The antibody covers a face of the DUF2634 domain-containing protein from Leptospira where a helix rich in arginine and lysine runs beside a loop and strands. The heavy chain lies mostly over the helix, the light chain mostly over the loop and strands.

Target sequence: MRGLLIRNNDTVRENGRLVVIDGIDYYKQRILIAIKTNFQENVYARNVGINWVQIFSEKVSQDRILSELRKVILKDSETVAVTSLEIVEFNRDNRKLSVKFKLISIYGNLTLIEDL
Starting antibody, heavy then light variable domain: VH: EVQLQESGAELMKPGASVKISCKATGYNITDDEMEWIKQRPGHSLEWIGEIDPYYGEIYYNEKVKGKVTFTADASSNTAYMQLSSLTSEDSAVYYCARWGSVLDYWGQGTTLTVSS VL: DIELTQSPATLSVTPGDSVSLSCRASQSYSDNLHWYQQKSHESPRLLIKYDNELASGIPSRFSGSGSGTDFTLSINSVETEDFGVYFCQQQIKFITTFGGGTKLDIK

Here is the predicted structure of the unmutated complex.
């Protein structure tokens, strides 16, 4: 699958032309955008799931956070499996959430560590 | 300690319906998905489907189309599987199992016998 | 389309023998195959996760190996408590698939 390179919530240009990415690079971008999106762009998603702003408040377990991340990743058509999800840092005072995840895509296996 | 306690053995007539329960202790069922697995005598394990008790989101094996209904009750910490229009093909042991990236905790199994 | 084929269907051995059980996946993936043991009249229990990682509390005589489509569960020096049925399992998307099982019998 192919799409436009996004940086700082904007499309990127080189020599006056939009930068297109594909394969594993576009897949990675889609997954990261999907994880960081707090469902506000889809009315049905707003009525289902966890608002990512609220995960730092009380009453959301770490196991529930991991289940949400797994589902977001698995819903991408190019994801085959999520083989590992692990919270490496969760700090409500700093609003820090870092996750290590291993996944299988149609382009190959990936290990990612991301600050959300 | 996580434990999954299933309801007791059932003896049913063809055409009836039955509801099997899976009560969890040691964790909240809304934190993880629950899997249901069938095993007929002398046969392998057969995946029936999965429920996410937080949303009631369900994935069924296509082979059980119209046969099975999953529900869950967070207040009793219990997942349920209902089988309808019973036939002798439904005579089996039924397991619930917790999905935590792998099937890490299993119920003891519920034996269902459908006799004419 | 997702299939796991286990062989042999039955394997008869004497305690102390070393054995290998095969699981063939219809699609080539790594870190996605798990092994379970089911003793007579018991629920399955997890043995090996992610191709080769021993589950908690499982003796070191068990090991998993393989990659791509071909996976092996090895038991080094079978003990009497090891007799039972062994299943491989894989999840792709939201679909869980089990192999047909290998029965490990006493000779």
């Amino acid at each position: 699958m192919r799409g436009l390179l996004i940086r700082n919530n904007d499309t990127v240009r080189e020599n006056g032309r939009l930068v297109v990415i594909d394969g594993i690079d576009y897949y990675k971008q889609r997954i990261l955008i999907a994880i960081k999106t707090n469902f506000q762009e889809n009315v049905y998603a707003r009525n289902v799931g966890i608002n990512w702003v609220q995960i730092f408040s009380e009453k959301v377990s770490q196991d529930r956070i991991l289940s949400e991340l797994r589902k977001v990743i698995l819903k991408d058509s190019e994801t085959v499996a999520v083989t590992s999800l692990e919270i490496v840092e969760f700090n409500r005072d700093n609003r820090k959430l870092s996750v290590k995840f291993k996944l299988i895509s149609i382009y190959g296996n990936l290990t990612l560590i991301e600050d959300l | 300690e996580v434990q999954l306690q299933e309801s007791g053995a059932e003896l049913m007539k063809p055409g009836a319906s039955v509801k099997i329960s899976c009560k969890a202790t040691g964790y909240n069922i809304t934190d993880d998905e629950m899997e249901w697995i069938k095993q007929r005598p002398g046969h392998s394990l057969e995946w029936i489907g999965e429920i996410d008790p937080y949303y009631g989101e369900i994935y069924y094996n296509e082979k059980v189309k119209g046969k099975v209904t999953f529900t869950a009750d967070a207040s009793s910490n219990t997942a349920y599987m209902q089988l309808s229009s019973l036939t002798s093909e439904d005579s089996a042991v039924y397991y619930c199992a917790r999905w935590g990236s792998v099937l890490d905790y299993w119920g003891q199994g519920t034996t269902l016998t459908v006799s004419s | 389309d997702i299939e796991l084929t286990q062989s042999p269907a039955t394997l008869s051995v004497t305690p102390g023998d070393s054995v290998s059980l095969s699981c063939r996946a219809s699609q080539s993936y790594s870190d996605n195959l798990h092994w379970y043991q089911q003793k007579s009249h018991e629920s399955p229990r997890l043995l090996i996760k992610y191709d080769n990682e021993l589950a908690s509390g499982i003796p070191s005589r068990f090991s998993g190996s393989g990659s791509g489509t071909d996976f092996t569960l090895s038991i080094n020096s079978v003990e009497t408590e090891d007799f039972g049925v062994y299943f491989c399992q894989q999840q792709i998307k939201f679909i869980t698939t089990f192999g047909g099982g290998t029965k490990l019998d006493i000779k």

All structures and binding verdicts here are computed, and none has been checked in the lab. Residues are numbered sequentially along each chain. In the starting model, heavy Glu33, Asp52 and Glu57 form salt bridges with the helix, while light Lys93 grips the loop. This is the first working design, and a variant replaces it only when predicted to bind better.

Problem: Heavy Glu57, in CDR-H2, forms salt bridges with the target's Lys71 and Lys75. Light Ser30, in CDR-L1, hydrogen-bonds to its Asn109. Does combining heavy E57I with light S30G weaken binding?
Solution: Yes, by a large margin, the model predicts. The variant has no confidently placed complex, so no new contacts can be read. Isoleucine has no charge to offer two lysines, which probably contributes, but the swaps were made together. The working design stays.

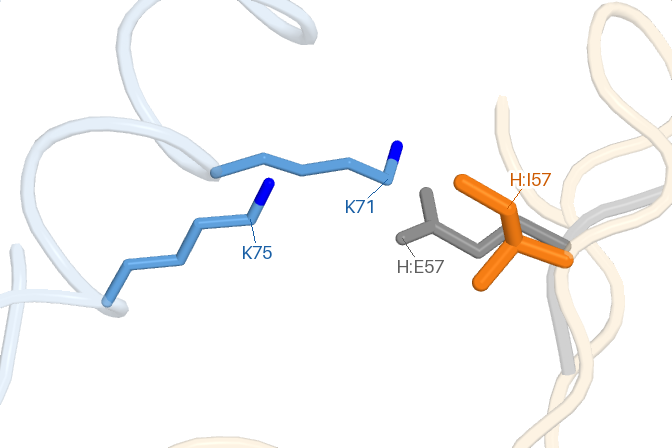
Heavy E57I, with the old side chain in gray, the new one in orange and the target's Lys71 and Lys75 in blue. Here and below, any dashes link polar atoms that lie close in one sampled model; the description keeps to bonds found in a majority of the models.

Problem: Heavy Asp32, in CDR-H1, sits near the target's Asp63, like charge facing like. Heavy Tyr55, in CDR-H2, packs on Val48, Gly49 and Glu68, and hydrogen-bonds to Glu68 and the backbone of Gly49. Is the variant with heavy D32N and Y55W going to bind the target worse?
Solution: No, better, by prediction. Asn32 now packs on Asp63; Trp55 packs on Gly49 and Glu68 and keeps the Glu68 hydrogen bond. Heavy Glu50 also gains a salt bridge with Arg70. Removing the like-charge contact may help, though the swaps aren't separated. Both carry forward.

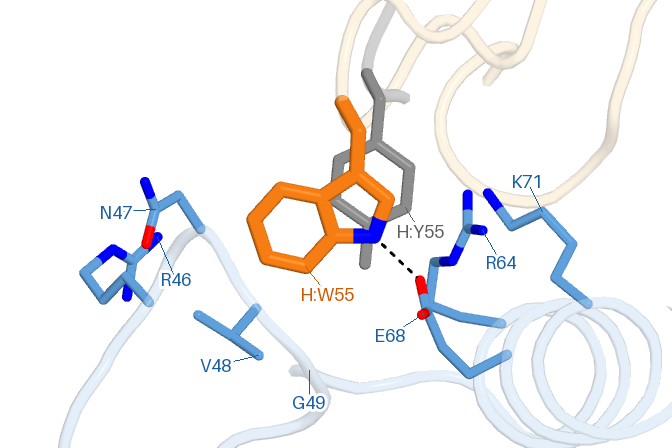
Heavy Y55W beside the target's Arg46, Asn47, Val48, Gly49, Arg64, Glu68 and Lys71.

Problem: Consider heavy T30K with light S30I. Heavy Thr30, in CDR-H1, makes a backbone hydrogen bond to the target's Arg64; light Ser30 bonds to Asn109. Do the swaps raise, lower, or preserve binding to the target?
Solution: They lower it, in the prediction. Heavy Lys30 keeps the backbone bond, but light Ile30 only grazes Ile104, and heavy Glu50 loses its salt bridge with Arg70. Isoleucine's side chain cannot hydrogen-bond, a likely part of the loss. The working design is unchanged.

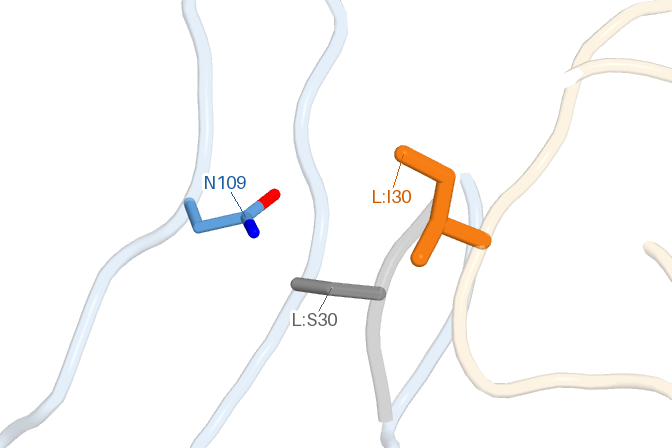
Light S30I beside the target's Asn109.

Problem: Heavy Ser101, in CDR-H3, has no steady contact with the target. Is it true that S101N would leave binding unaffected?
Solution: No, binding is predicted to rise. Asn101 packs on the target's Ser84, and its side chain hydrogen-bonds to the backbone of Leu85. The larger polar side chain probably reaches what serine could not. As the only swap, it takes the credit, and it joins the working design.

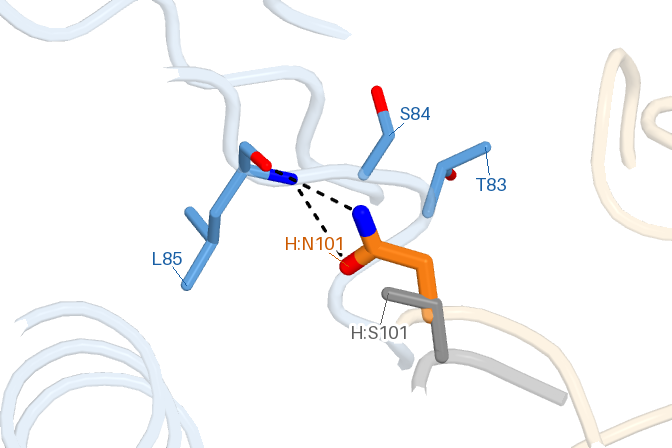
Heavy S101N beside the target's Thr83, Ser84 and Leu85.

Problem: Heavy Asp31, in CDR-H1, hydrogen-bonds to the target's Ser61, and its backbone bonds to Arg64 and Ser67. Heavy Glu50, in CDR-H2, holds a salt bridge with Arg70. Compare the variant with heavy D31Q and E50S with the working design: which binds more tightly?
Solution: The working design does, by a wide predicted margin, and it stays. Gln31 makes only light contact with Ser61, Asp63 and Arg64, and Ser50 has no steady contact. Heavy Asn101 also loses its bond to Leu85. Serine's lack of charge opposite Arg70 is a plausible factor.

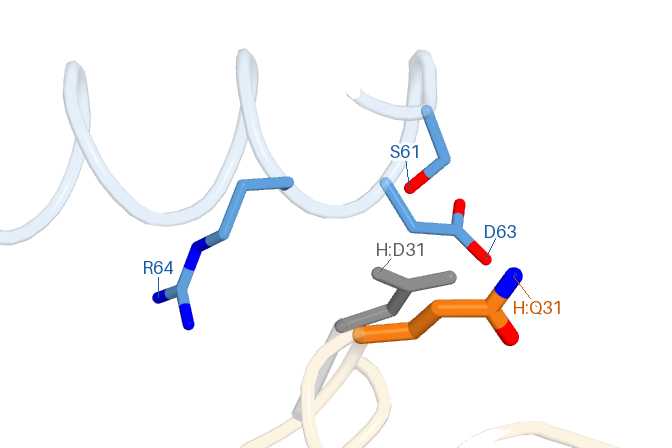
Heavy D31Q beside the target's Ser61, Asp63 and Arg64.

Problem: Heavy D31F replaces the same CDR-H1 aspartate, with its bonds to the target's Ser61, Arg64 and Ser67. Light I92L changes a CDR-L3 residue that packs on Val80. True or false: with both swaps, the binder no longer binds the target as well as the working design.
Solution: True; it is predicted to bind far less well, and is dropped. Phe31 packs on Ser61 without a hydrogen bond, and Leu92 only brushes Val80 and Ala81. Phenylalanine's nonpolar side chain probably suits this polar spot poorly.

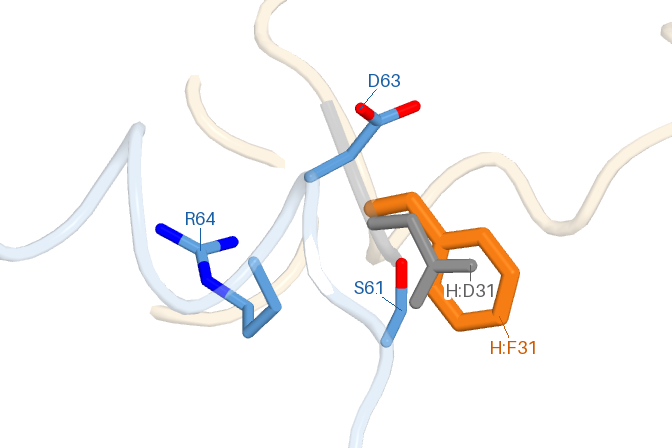
Heavy D31F beside the target's Ser61, Asp63 and Arg64.

Problem: Heavy Glu33, in CDR-H1, bonds to the target's Ser67 and forms salt bridges with Arg70 and Lys71. Light Lys93, in CDR-L3, reaches the backbone of Leu74, Asp76 and Thr79 with its side chain, while its own backbone pairs with Val80. Does joining heavy E33W to light K93A weaken binding?
Solution: Yes, greatly, according to the model, which can no longer place the complex with confidence. Alanine cannot make lysine's side-chain hydrogen bonds, a likely cost, though the tryptophan may share the blame. The working design holds.

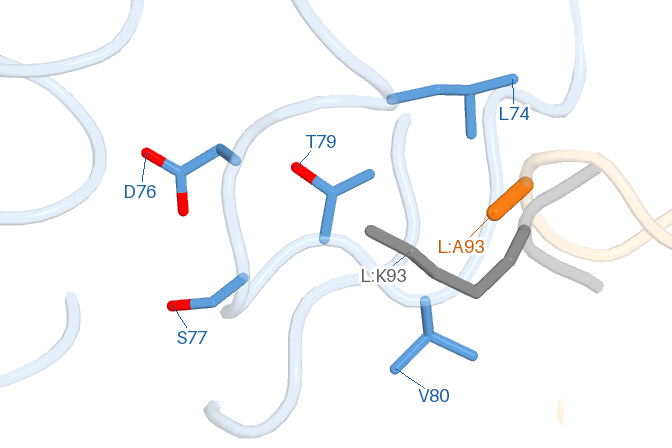
Light K93A, laid onto the earlier design's pose, with the target's Leu74, Asp76, Ser77, Thr79 and Val80.

Problem: Light Gln91, in CDR-L3, hydrogen-bonds to the target's Arg70. Is the Q91D variant going to bind the target worse?
Solution: Yes, worse, by prediction, so glutamine stays. Asp91 merely grazes Ala81 and makes no bond to Arg70. Losing that bond fits the decline, but the contacts don't explain why an acid fails to pair with a nearby arginine.

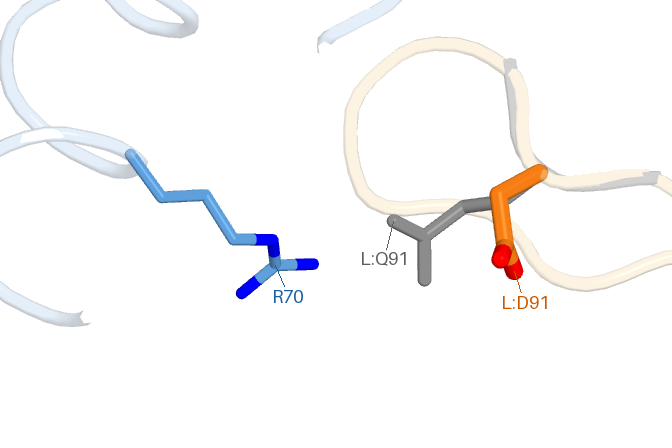
Light Q91D beside the target's Arg70.

Problem: Consider heavy N32R with light K93I. Heavy Asn32 packs on the target's Asp63; light Lys93 holds the loop backbone and packs on Val80. Do the swaps raise, lower, or preserve binding?
Solution: They lower it severely in the prediction, and again no complex is placed with confidence. Isoleucine, like alanine, lacks a side chain able to hydrogen-bond to the loop, which probably matters; the arginine's share is unknown. Neither swap is kept.

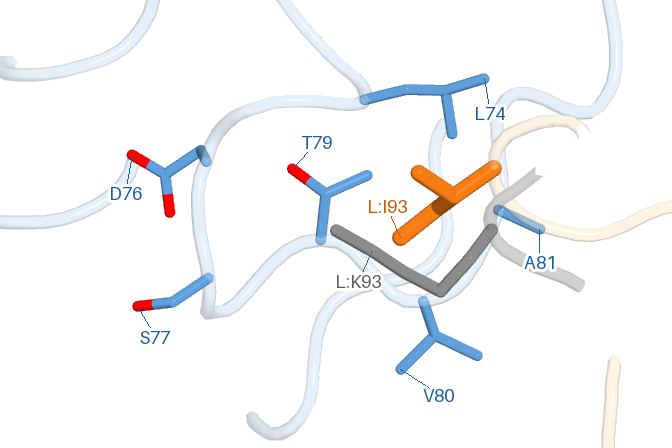
Light K93I, laid onto the earlier design's pose, with the target's Leu74, Asp76, Ser77, Thr79, Val80 and Ala81.

Problem: Heavy Thr30 bonds to the target's Arg64 through its backbone, and heavy Tyr59, in CDR-H2, lightly touches Lys75. Is it true that heavy T30V with Y59W would leave binding to the target unaffected?
Solution: Yes, essentially unaffected, the model suggests. Val30 keeps the backbone bond, which likely doesn't depend on threonine's side chain. Trp59 packs on Lys71, while heavy Glu33 loses its salt bridge there. With no predicted gain, the working design remains.

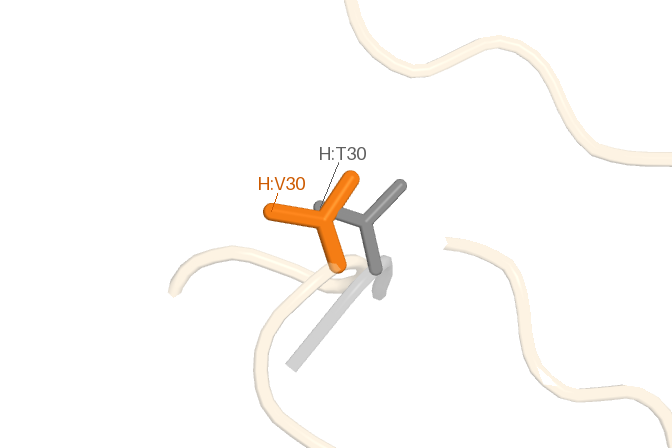
Heavy T30V, with no target residue close enough to be drawn.

Problem: Heavy Glu57 now pairs with the target's Lys75 alone, and heavy Arg98, in CDR-H3, just touches Asp63. Compare the variant with heavy E57D and R98G with the working design: which binds the target more tightly?
Solution: The working design, by prediction, so it stays. Asp57 forms salt bridges with Arg46 and Lys71 instead, and Gly98 has no steady contact. Arg70 loses both its salt bridge with heavy Glu50 and its packing with heavy Trp99, which may outweigh the charge kept at position 57.

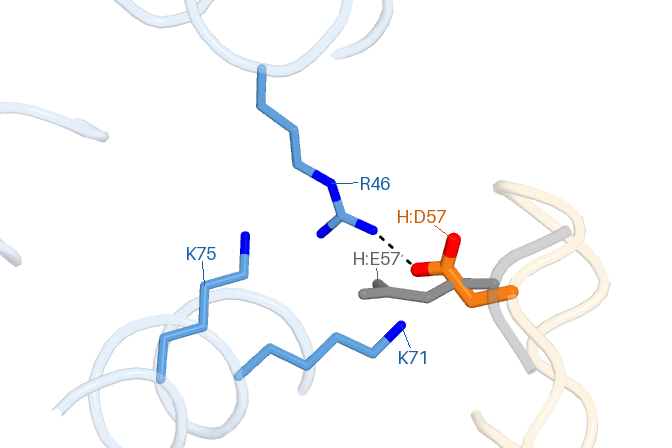
Heavy E57D beside the target's Arg46, Lys71 and Lys75.

Problem: In CDR-L1, light Ser30 bonds to the target's Asn109, and light Asp31 lies lightly against Thr83 and Lys102. True or false: with light S30K and D31T, the binder no longer binds the target as well as the working design.
Solution: True, it is predicted to bind less well, and is set aside. Lys30 only skims Ile104, and Thr31 makes slight contacts with Ala81, Thr83 and Ile104. Light Tyr29 and Tyr50 lose packing too. Giving up a negative charge near Lys102 may contribute.

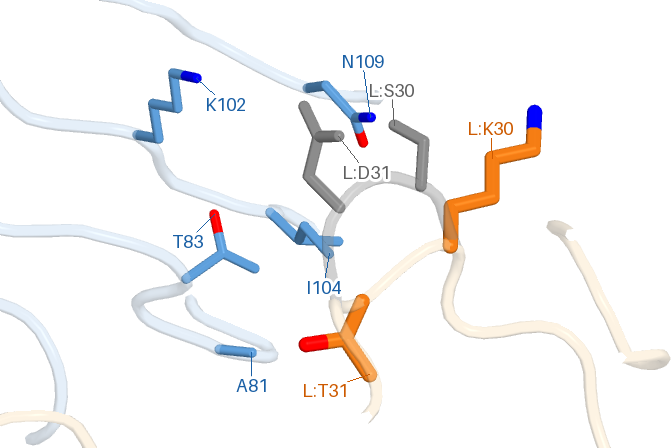
Light S30K and D31T beside the target's Ala81, Thr83, Lys102, Ile104 and Asn109.

Problem: Light Tyr50, in CDR-L2, packs on the target's Thr83 and Ser84; light Phe94, in CDR-L3, packs on Leu74. Does pairing light Y50I with F94D weaken binding?
Solution: No, predicted binding looks unaffected, and the working design stands. Ile50 still packs on Thr83, while Asp94 lightly meets Arg70 and Leu74. Heavy Glu33 and Glu57 lose salt bridges to Lys71 and Lys75, and the contacts don't show what makes up for that.

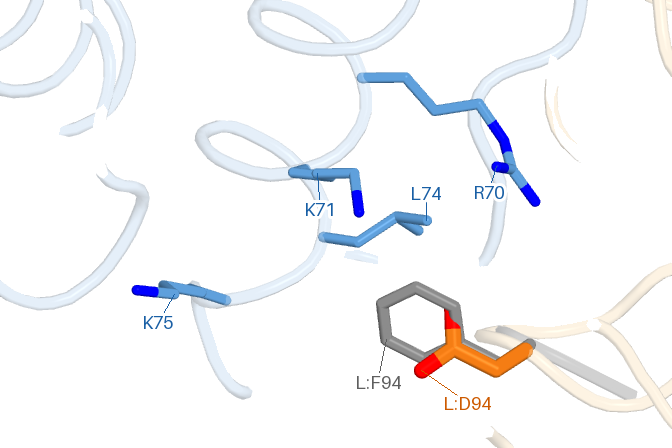
Light F94D beside the target's Arg70, Lys71, Leu74 and Lys75.

Problem: Heavy Tyr54, in CDR-H2, packs on the target's Arg64, and light Asp31 sits near Thr83 and Lys102. Is the variant with heavy Y54D and light D31R going to bind the target worse?
Solution: Yes, far worse, by prediction, and it is rejected. Asp54 finds no steady contact, and Arg31 only brushes Ser84. Aspartate lacks the broad aromatic ring that covered Arg64, a likely loss, though the light-chain swap may add to it.

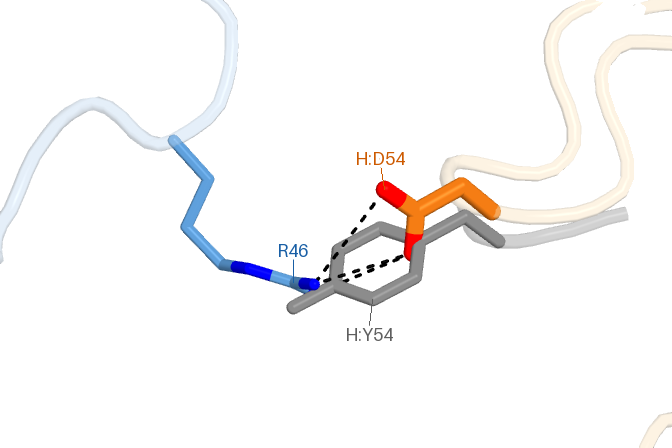
Heavy Y54D, with the old binder laid onto the new pose, and the target's Arg46.

Problem: Consider heavy E50Q with Y54G. Glu50 holds the salt bridge with the target's Arg70, and Tyr54 packs on Arg64. Do the swaps raise, lower, or preserve binding to the target?
Solution: They lower it sharply in the model's estimate. Gln50 makes no steady contact, Gly54 barely meets Arg64, and heavy Asn101 loses its bond to Leu85. Neutral glutamine cannot form a salt bridge and glycine has no side chain to pack, so either could be responsible. The working design is kept.

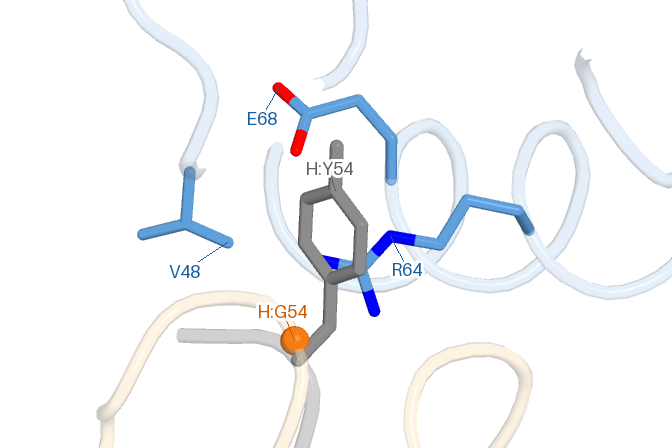
Heavy Y54G beside the target's Val48, Arg64 and Glu68.

Problem: Light Asn32, in CDR-L1, packs on the target's Ile104. Is it true that N32R would leave binding to the target unaffected?
Solution: No, binding is predicted to drop steeply, and this swap acted alone. Arg32 packs on Thr83 but brings its positive charge close to Lys102, where repulsion is the probable problem. Light Ser30 also loses its bond to Asn109. Asparagine stays.

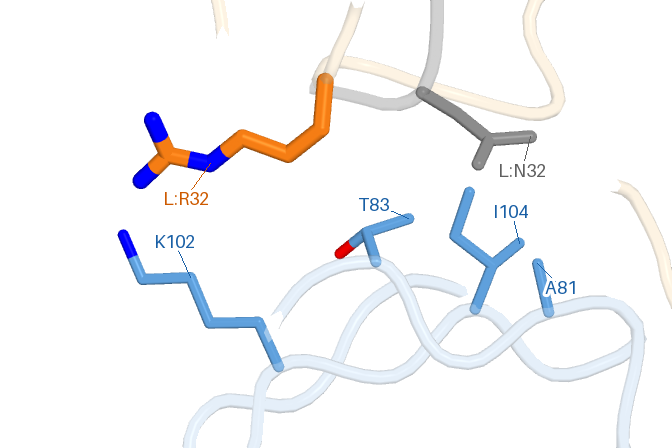
Light N32R beside the target's Ala81, Thr83, Lys102 and Ile104.

Problem: Heavy Glu33 bonds to the target's Ser67 and pairs with Arg70 and Lys71. Heavy Asp52, in CDR-H2, pairs with Arg64 and Lys71, though it also sits near acidic Glu68. Compare the variant with heavy E33T and D52N with the working design: which binds more tightly?
Solution: The working design, by prediction, and it remains in place. Thr33 lightly touches Ser67 and Arg70, and Asn52 only Ser67. Removing two acids from a basic patch probably costs attraction, but the pair cannot say which mattered more.

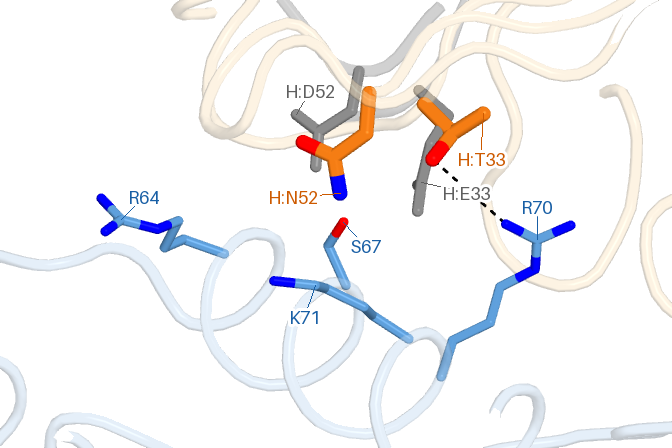
Heavy E33T and D52N beside the target's Arg64, Ser67, Arg70 and Lys71.

Problem: Heavy E33Q removes the charge that pairs with the target's Arg70 and Lys71, and heavy W99L replaces a CDR-H3 tryptophan that packs on Arg70. True or false: with both swaps, the binder no longer binds the target as well as the working design.
Solution: False; it is predicted to bind better now. Gln33 lightly touches Arg64, Ser67 and Lys71, and Leu99 lightly touches Arg70. Heavy Asp31 loses its backbone pairing with Arg64. The contacts don't explain the gain, and neither swap can claim it alone. Both are adopted.

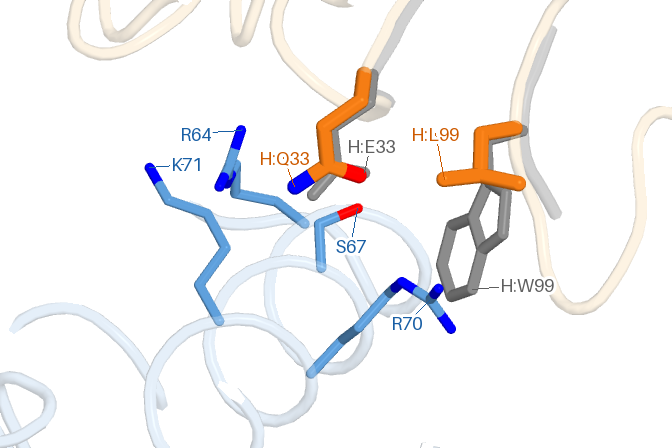
Heavy E33Q and W99L beside the target's Arg64, Ser67, Arg70 and Lys71.

That last variant is the best design overall, carrying heavy D32N, E33Q, Y55W, W99L and S101N, and its predicted binding is far better than the starting antibody's.

Final design, heavy then light variable domain: VH: EVQLQESGAELMKPGASVKISCKATGYNITDNQMEWIKQRPGHSLEWIGEIDPYWGEIYYNEKVKGKVTFTADASSNTAYMQLSSLTSEDSAVYYCARLGNVLDYWGQGTTLTVSS VL: DIELTQSPATLSVTPGDSVSLSCRASQSYSDNLHWYQQKSHESPRLLIKYDNELASGIPSRFSGSGSGTDFTLSINSVETEDFGVYFCQQQIKFITTFGGGTKLDIK

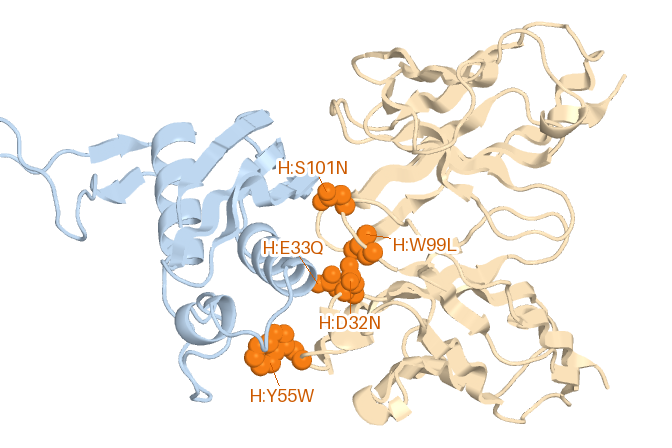
The whole final complex, with the target in pale blue, the binder in pale orange and the side chains that differ from the start as orange spheres.

What does this target want from a binder? Over the basic helix, the predictions favor acids at heavy 50, 52 and 57, an aromatic at heavy 54 and aspartate at heavy 31, though every test there came in a pair. Charge at heavy 33 seems dispensable, since glutamine sits in the best design. Tryptophan at heavy 55 also belongs to a favored pair. The firmest evidence comes from single swaps: asparagine at heavy 101 to reach Ser84 and Leu85, glutamine at light 91 for Arg70, and small, neutral asparagine at light 32. Lysine at light 93 appears important for holding the loop, and serine at light 30 for Asn109, but both were tested only in pairs. Heavy 59 and light 50 and 94 look more tolerant, as does heavy 30 toward valine. The predictions advise against arginine at light 32, close to Lys102, and against giving up the light chain's hydrogen bonds to the loop.